Client: The target is a Bacteroidota protein containing a Por secretion system C-terminal sorting domain.

Target sequence: MKTFIFATAIAMMLSISLQASTGGKTGTMKAKVHIFQTNTESVDVYVAKIPGQLVKVTICSASGTPLMKTRIKKQGSRYLRYHLNGLPAGSYDVLVEQNGEVISEMKIQK

Starting binder: DAEFEAVLQLEDIDEAMARFMALLESMYRRYNASGSEEERERIDRTMDRYRRRFHRHADRLMIAEYRRQERGGGENQ

Computed backbone of the complex, before any changes:
């Protein structure tokens, strides 16, 4: 699985020169994340990163089913608010991913 | 406003983010505990203003950190 991810990133070289510089320290600079449940119906996620880094935020059900997704790439820092009003009472997971790895997570209760 | 302005004086992104988020959490606690709609609206507008200003500050700090790493890493290679 790790090898598969590397192969995918390398295979994009021929399409666009924008991806010619895929290695090095740029790809390892970690986004800064803070997750805070503001009340039973709302959770905030703050992501600080540099423009061009892909970060994904996902709200999952207790069984792991993704319910809400946000991708942040072009922007640097972004403040996200998720409203949970339409979801059943229960446990949910907030996951923040960078480069295919979970860099922050929080379990929340509605 | 003095506490928030102090956050904007911080030059370390980890420290700045920790302090800002702690400030917002304390403001959310006041918001949630308030019985006054007027007070809640005032707190909400203040948090909105703080988020916008901090957003710009955080972007500057992250870009500066990236550029420091790029200069050090790129020149060594």
């Amino acid at each position: 699985m790790k090898t598969f991810i590397f192969a995918t990133a390398i295979a994009m070289m021929l399409s666009i020169s924008l991806q010619a510089s895929t290695g090095g320290k740029t790809g390892t600079m970690k986004a800064k994340v803070h997750i805070f449940q503001t009340n039973t119906e709302s959770v905030d996620v703050y992501v600080a990163k540099i423009p061009g880094q892909l970060v994904k935020v996902t709200i999952c059900s207790a069984s792991g089913t993704p319910l809400m997704k946000t991708r942040i790439k072009k922007q640097g820092s972004r403040y996200l608010r998720y409203h949970l009003n339409g979801l059943p009472a229960g446990s949910y997971d907030v996951l923040v991913e960078q480069n295919g790895e979970v860099i922050s997570e929080m379990k929340i209760q509605k | 406003d003095a506490e928030f302005e102090a956050v904007l004086q911080l030059e370390d992104i980890d420290e700045a983010m920790a302090r800002f988020m702690a400030l917002l959490e304390s403001m959310y606690r006041r918001y949630n505990a308030s019985g006054s709609e007027e007070e809640r609206e005032r707190i909400d507008r203040t948090m909105d203003r703080y988020r916008r200003r901090f957003h710009r500050h955080a972007d500057r700090l992250m870009i500066a950190e990236y550029r420091r790493q790029e200069r050090g890493g790129g020149e060594n290679q």

Consultant: The structures and binding effects here are computed, so experiments might show something different.

Client: The first design changes the binder's M to I at position 21, H to E at 55, I to R at 63 and Q to K at 69. What happens?

Consultant: On the target, M21 touches H34, Y46 and Y79, H55 meets S77 and R78, I63 touches P51, and Q69 grazes M29. Predicted affinity decreases sharply, so the start remains the working design. I21 reaches target H34 and F36 but neither tyrosine, and R63 leaves P51. These losses may outweigh E55's new hydrogen bond to the target's Y79 backbone.

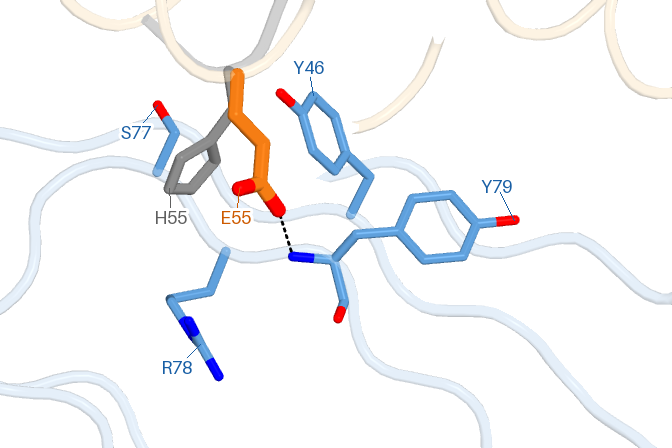
H to E at position 55, old side chain gray and new orange, with target Y46, S77, R78 and Y79 in blue. These views use one predicted model apiece and draw its polar contacts as dashes; the text follows the consensus of the predictions, so the two can differ.

Client: What about D to Y at position 14, E to L at 25 and M to I at 62?

Consultant: D14 forms a salt bridge with target K32, E25 hydrogen-bonds to target H34, and M62 rests against target M29, K32, A48 and K49. This design is far inferior by the score. The binder shifts, and although I62 keeps the same partners, the polar links at 14 and 25 disappear, a plausible cost.

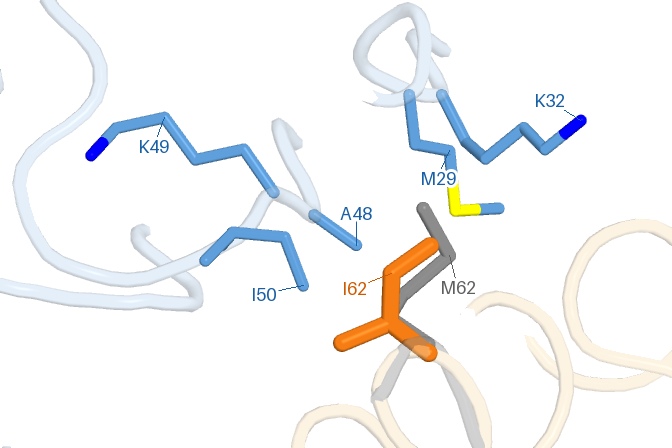
M to I at position 62, overlaid near target M29, K32, A48 and K49.

Client: And E to D at position 25, H to R at 55, D to G at 59 and M to R at 62?

Consultant: E25 bonds to target H34, H55 and D59 to target S77, and M62 lies against target K32 and K49. Predicted affinity decreases greatly. No reliable bound structure emerges, but arginine beside those lysines may be repelled, and glycine may loosen the helix.

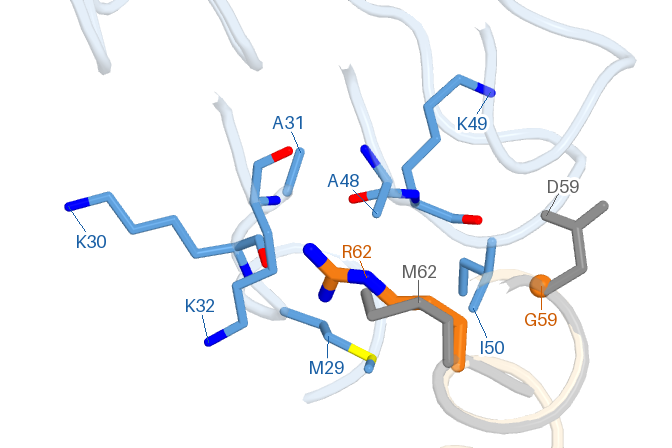
M to R at position 62 and D to G at 59, superimposed on the earlier pose near target M29, K32 and K49.

Client: Suppose M goes to H at position 21, R to W at 51, M to Y at 62 and I to W at 63?

Consultant: M21 and R51 share target Y79, while M62 and I63 cover the target's A48, K49 and P51. By the score, the result is much inferior. Its placement is uncertain; the large rings may simply not fit.

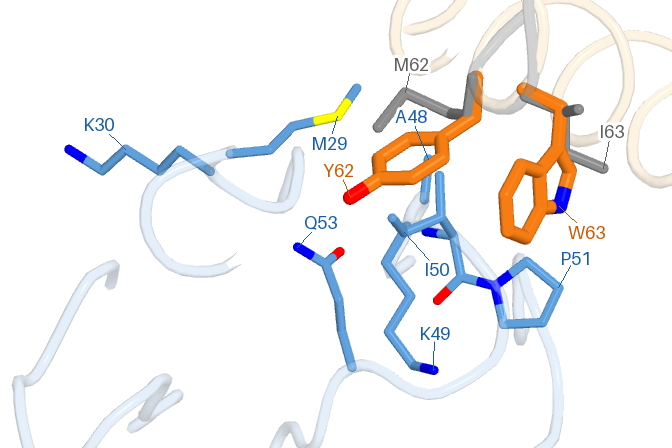
M to Y at position 62 and I to W at 63, superimposed on the earlier pose near target A48, K49 and P51.

Client: How about L to H at position 24, Y to E at 28, F to V at 54 and I to P at 63?

Consultant: L24, F54 and I63 touch target Y79, Y46 and P51 respectively, and Y28 hydrogen-bonds to target D44 and R81. There is a large decrease in predicted affinity. Without a dependable structure, I can only suspect lost hydrophobic packing and a helix disrupted by proline.

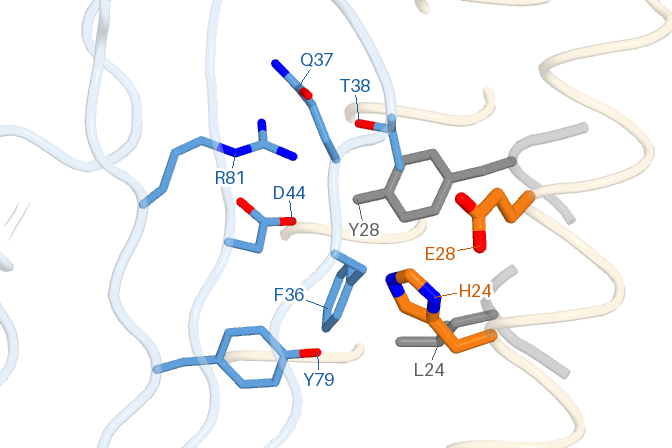
Y to E at position 28 and L to H at 24, with target F36, D44, Y79 and R81.

Client: What follows from D to E at position 14, M to S at 17 and D to K at 59?

Consultant: D14 pairs with target K32, M17 spans target K32, V33, H34 and Y46, and D59 bonds to target S77. Predicted affinity decreases steeply. The new contacts are unclear, though serine is probably too small and polar to replace methionine.

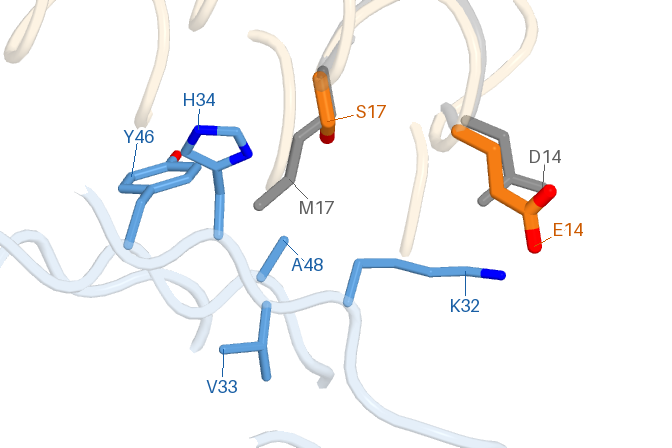
M to S at position 17 and D to E at 14, superimposed on the earlier pose near target K32, H34 and Y46.

Client: And M to L at position 17, H to T at 55 and I to L at 63?

Consultant: M17 occupies that patch by target H34, H55 bonds to the target's S77 backbone, and I63 touches target P51. Predicted affinity increases, and this becomes the working design. L17 retains target K32, H34 and Y46, T55 hydrogen-bonds to Y46, and L63 only brushes target I50. Threonine's short, hydroxyl-bearing side chain may suit the tyrosine, but no mutation is tested alone.

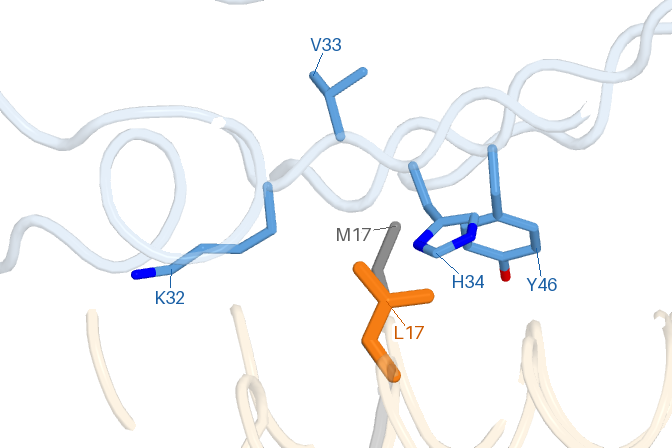
M to L at position 17, overlaid near target K32, V33, H34 and Y46.

Client: What about F to L at position 20, D to N at 59 and Q to M at 69?

Consultant: F20 leans on target Y46, D59 bonds to target S77, and Q69 touches target G24. The design is inferior by the score. N59 preserves the hydrogen bonds and M69 finds target M29, so L20's failure to reach Y46 seems the likelier cost.

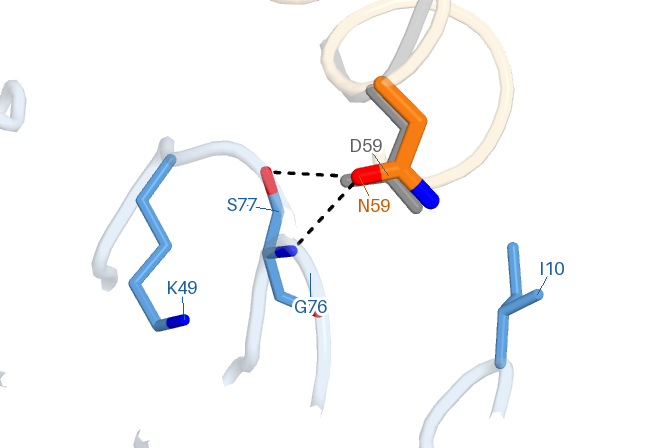
D to N at position 59, overlaid near target K49, G76 and S77.

Client: How do L to F at position 17, Y to I at 28 and L to I at 63 fare?

Consultant: L17 contacts target K32, H34 and Y46, Y28 bonds to target D44 and R81, and L63 grazes target I50. Predicted affinity decreases. F17 adds target V33 and A48, but the binder shifts and I28 cannot make tyrosine's hydrogen bonds. Either might offset the extra packing.

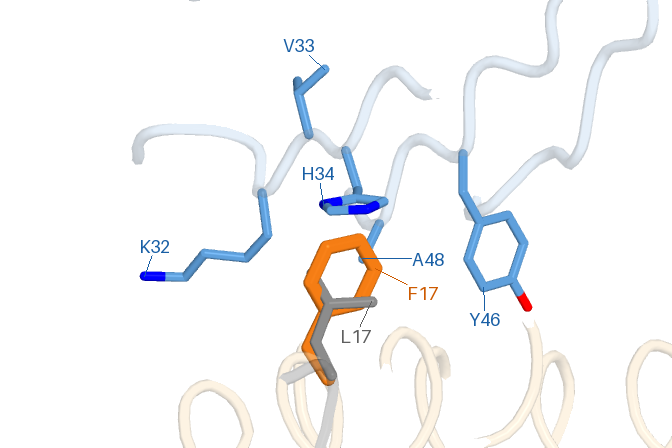
L to F at position 17, overlaid near target V33, H34, Y46 and A48.

Client: Take A to P at position 18, N to E at 32, R to I at 51 and E to A at 75.

Consultant: A18 and E75 have no lasting partners, N32 bonds to the target's T38 backbone, and R51 lies on target Y79 near R81. This one is superior by the score and becomes the working design. I51 keeps Y79 without placing a positive charge beside R81, which plausibly helps, though the mutations act together. P18 and E32 merely skim target H34 and N39.

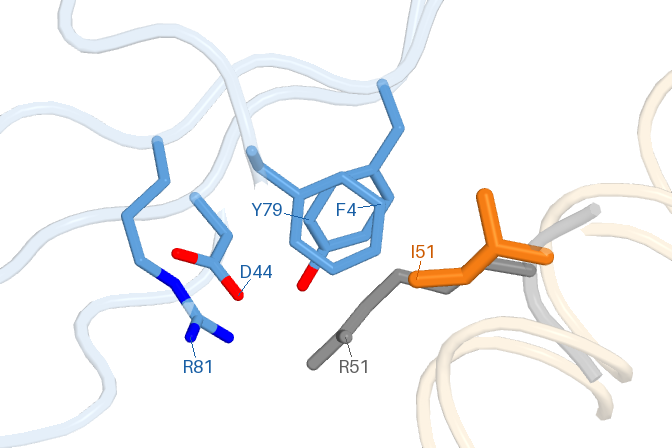
R to I at position 51, with target D44, Y79 and R81.

Client: And I to F at position 51, A to L at 58 and M to Y at 62?

Consultant: I51 touches target Y79, A58 target Y46, and M62 the patch around target A48. Predicted affinity decreases markedly. No trustworthy arrangement results; all three side chains grow, which suggests crowding.

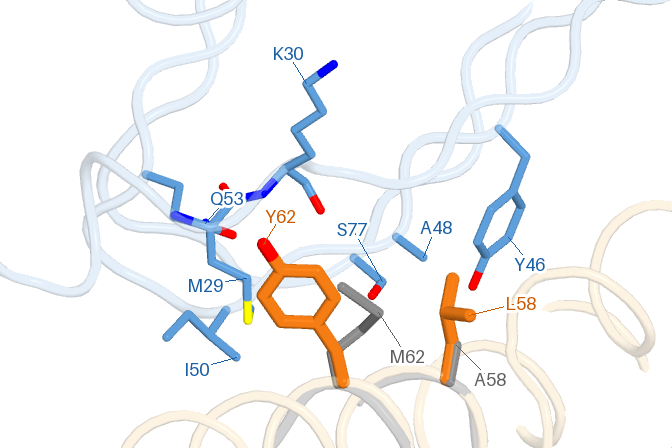
M to Y at position 62 and A to L at 58, superimposed on the earlier pose near target M29, Y46 and A48.

Client: What of L to I at position 17, M to E at 21, E to V at 25 and F to Y at 54?

Consultant: L17, M21 and F54 surround target Y46, and E25 rests on target F36. The design proves far inferior by the score. The binder moves, I17 loses target K32 and V33, E21 touches only F36, and binder T55 loses its bond to Y46. A charge at 21 probably suits this aromatic surface poorly.

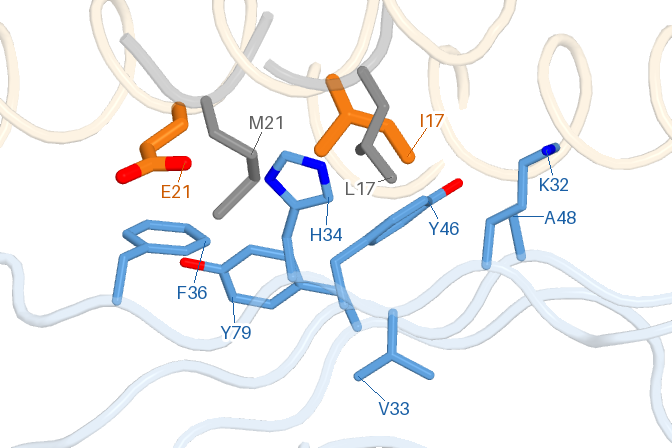
L to I at position 17 and M to E at 21, with target H34, F36, Y46 and Y79.

Client: How about E to D at position 32, D to P at 48 and R to Q at 71?

Consultant: Only E32 reaches the target, grazing N39. Predicted affinity is essentially unchanged, and the working design stays. D32 grazes the same residue and the others remain out of contact, probably why little changes.

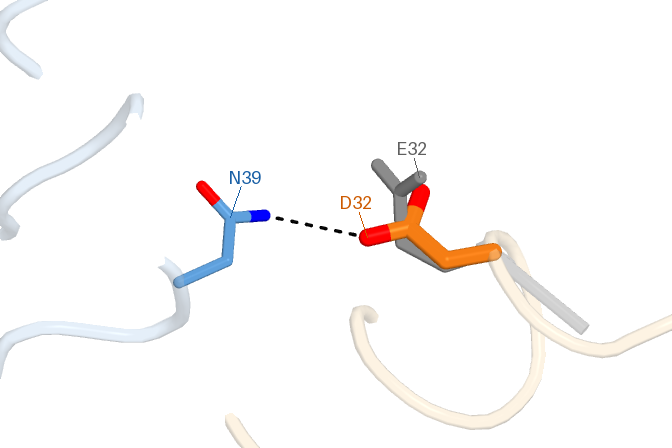
E to D at position 32, overlaid near target N39.

Client: Suppose F goes to E at position 20, Y to F at 66, E to L at 70 and Q to R at 77?

Consultant: Y66 covers target K25, T26, M29 and I50, while F20, E70 and Q77 lightly touch target Y46, K25 and M29 respectively. Predicted affinity decreases heavily. The binding geometry is unresolved, so the cause is unclear; a charge replacing F20 might destabilize the binder.

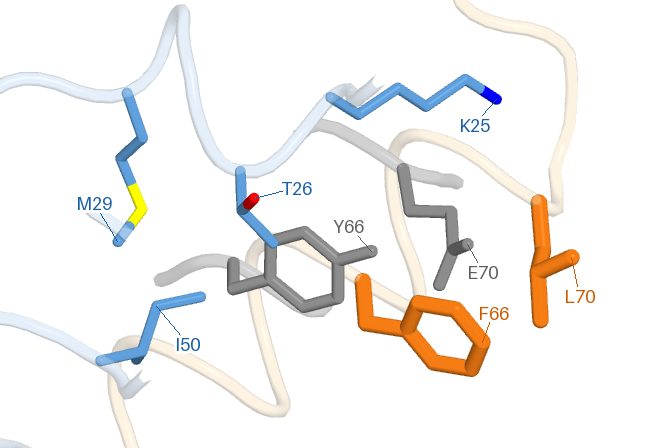
Y to F at position 66 and E to L at 70, superimposed on the earlier pose near target K25, T26, M29 and I50.

Client: And D to S at position 12, Y to R at 31 and E to D at 32?

Consultant: D12 and Y31 make no persistent contact, and E32 skims target N39. By the score it is about level, so the working design stands. D32 brushes target T38 and N39, suggesting a tolerant edge.

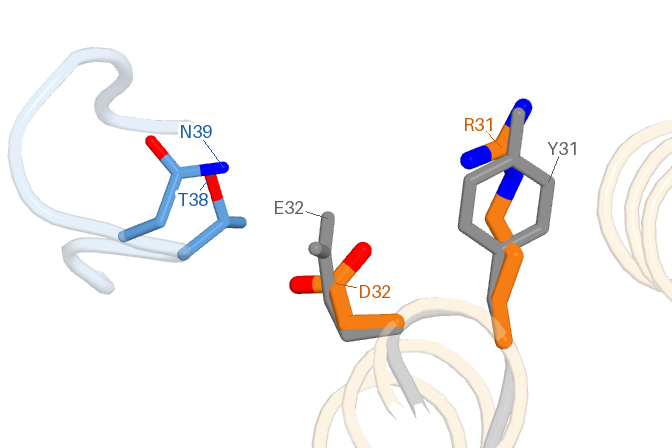
E to D at position 32 and Y to R at 31, overlaid near target T38 and N39.

Client: What about T to M at position 55, L to T at 63 and Y to M at 66?

Consultant: T55 bonds to target Y46, L63 brushes target I50, and Y66 spans target K25, T26, M29 and I50. The outcome is much inferior by the score. M55 touches Y46 without the hydrogen bond, and M66 loses K25 and T26. Both losses may matter.

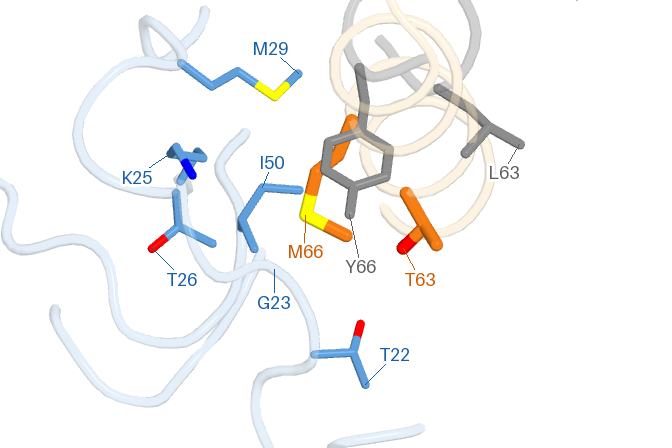
Y to M at position 66 and L to T at 63, with target K25, T26, M29 and I50.

Client: And M to L at position 47, T to I at 55 and E to R at 70?

Consultant: M47 has no stable target partner, T55 engages target Y46 and S77, and E70 grazes target K25. Predicted affinity decreases sharply. The binder shifts, and I55 touches only Y46. Isoleucine is branched like threonine but lacks its hydroxyl, again suggesting that the hydrogen bond matters.

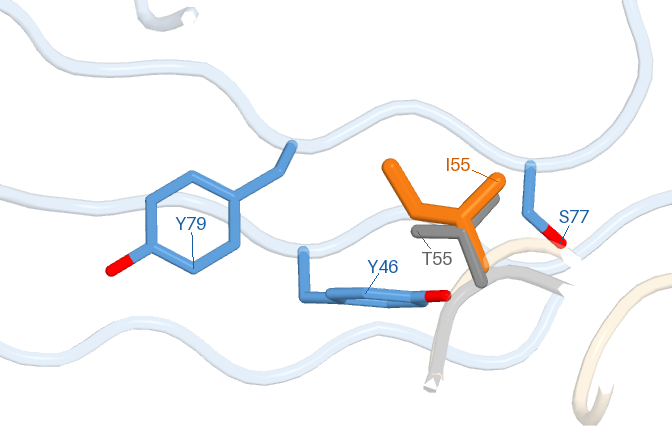
T to I at position 55, with target Y46, S77 and Y79.

Client: Which design is best overall?

Consultant: The working design carrying L17, P18, E32, I51, T55, L63 and A75, which is far superior to the start by the score and has a confidently predicted interface.

Its sequence: DAEFEAVLQLEDIDEALPRFMALLESMYRRYEASGSEEERERIDRTMDRYIRRFTRHADRLMLAEYRRQERGGGANQ

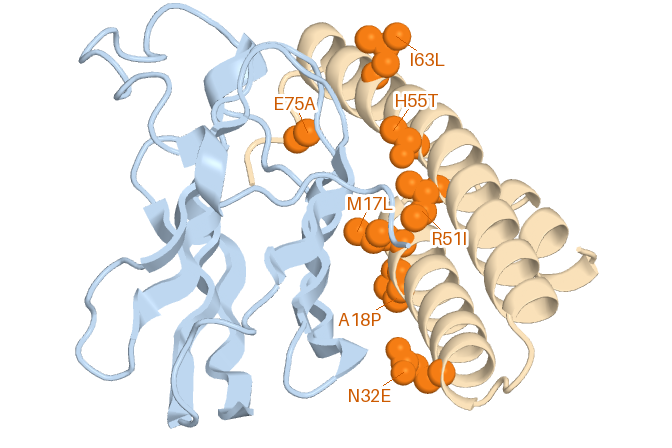
The whole complex, target pale blue and binder pale orange, with side chains that differ from the start as orange spheres.

Client: What does this target want from a binder?

Consultant: The predictions favor hydrophobic side chains at binder positions 17, 21, 24, 51 and 54, covering the target's strands around H34, Y46 and Y79, with a small alanine at 58. Polar anchors accompany them: D14 for target K32, T55 for target Y46, and a hydrogen-bonding residue at 59 for target S77. They also favor flexible M62 and aromatic Y66 against target M29, and Y28 by target T38.

Since mutations come in groups, the cautions are inferences: avoid charges at 20, 21 and 62, a positive charge near target R81, extra bulk at 58 or 62, and losing the hydroxyl at 55.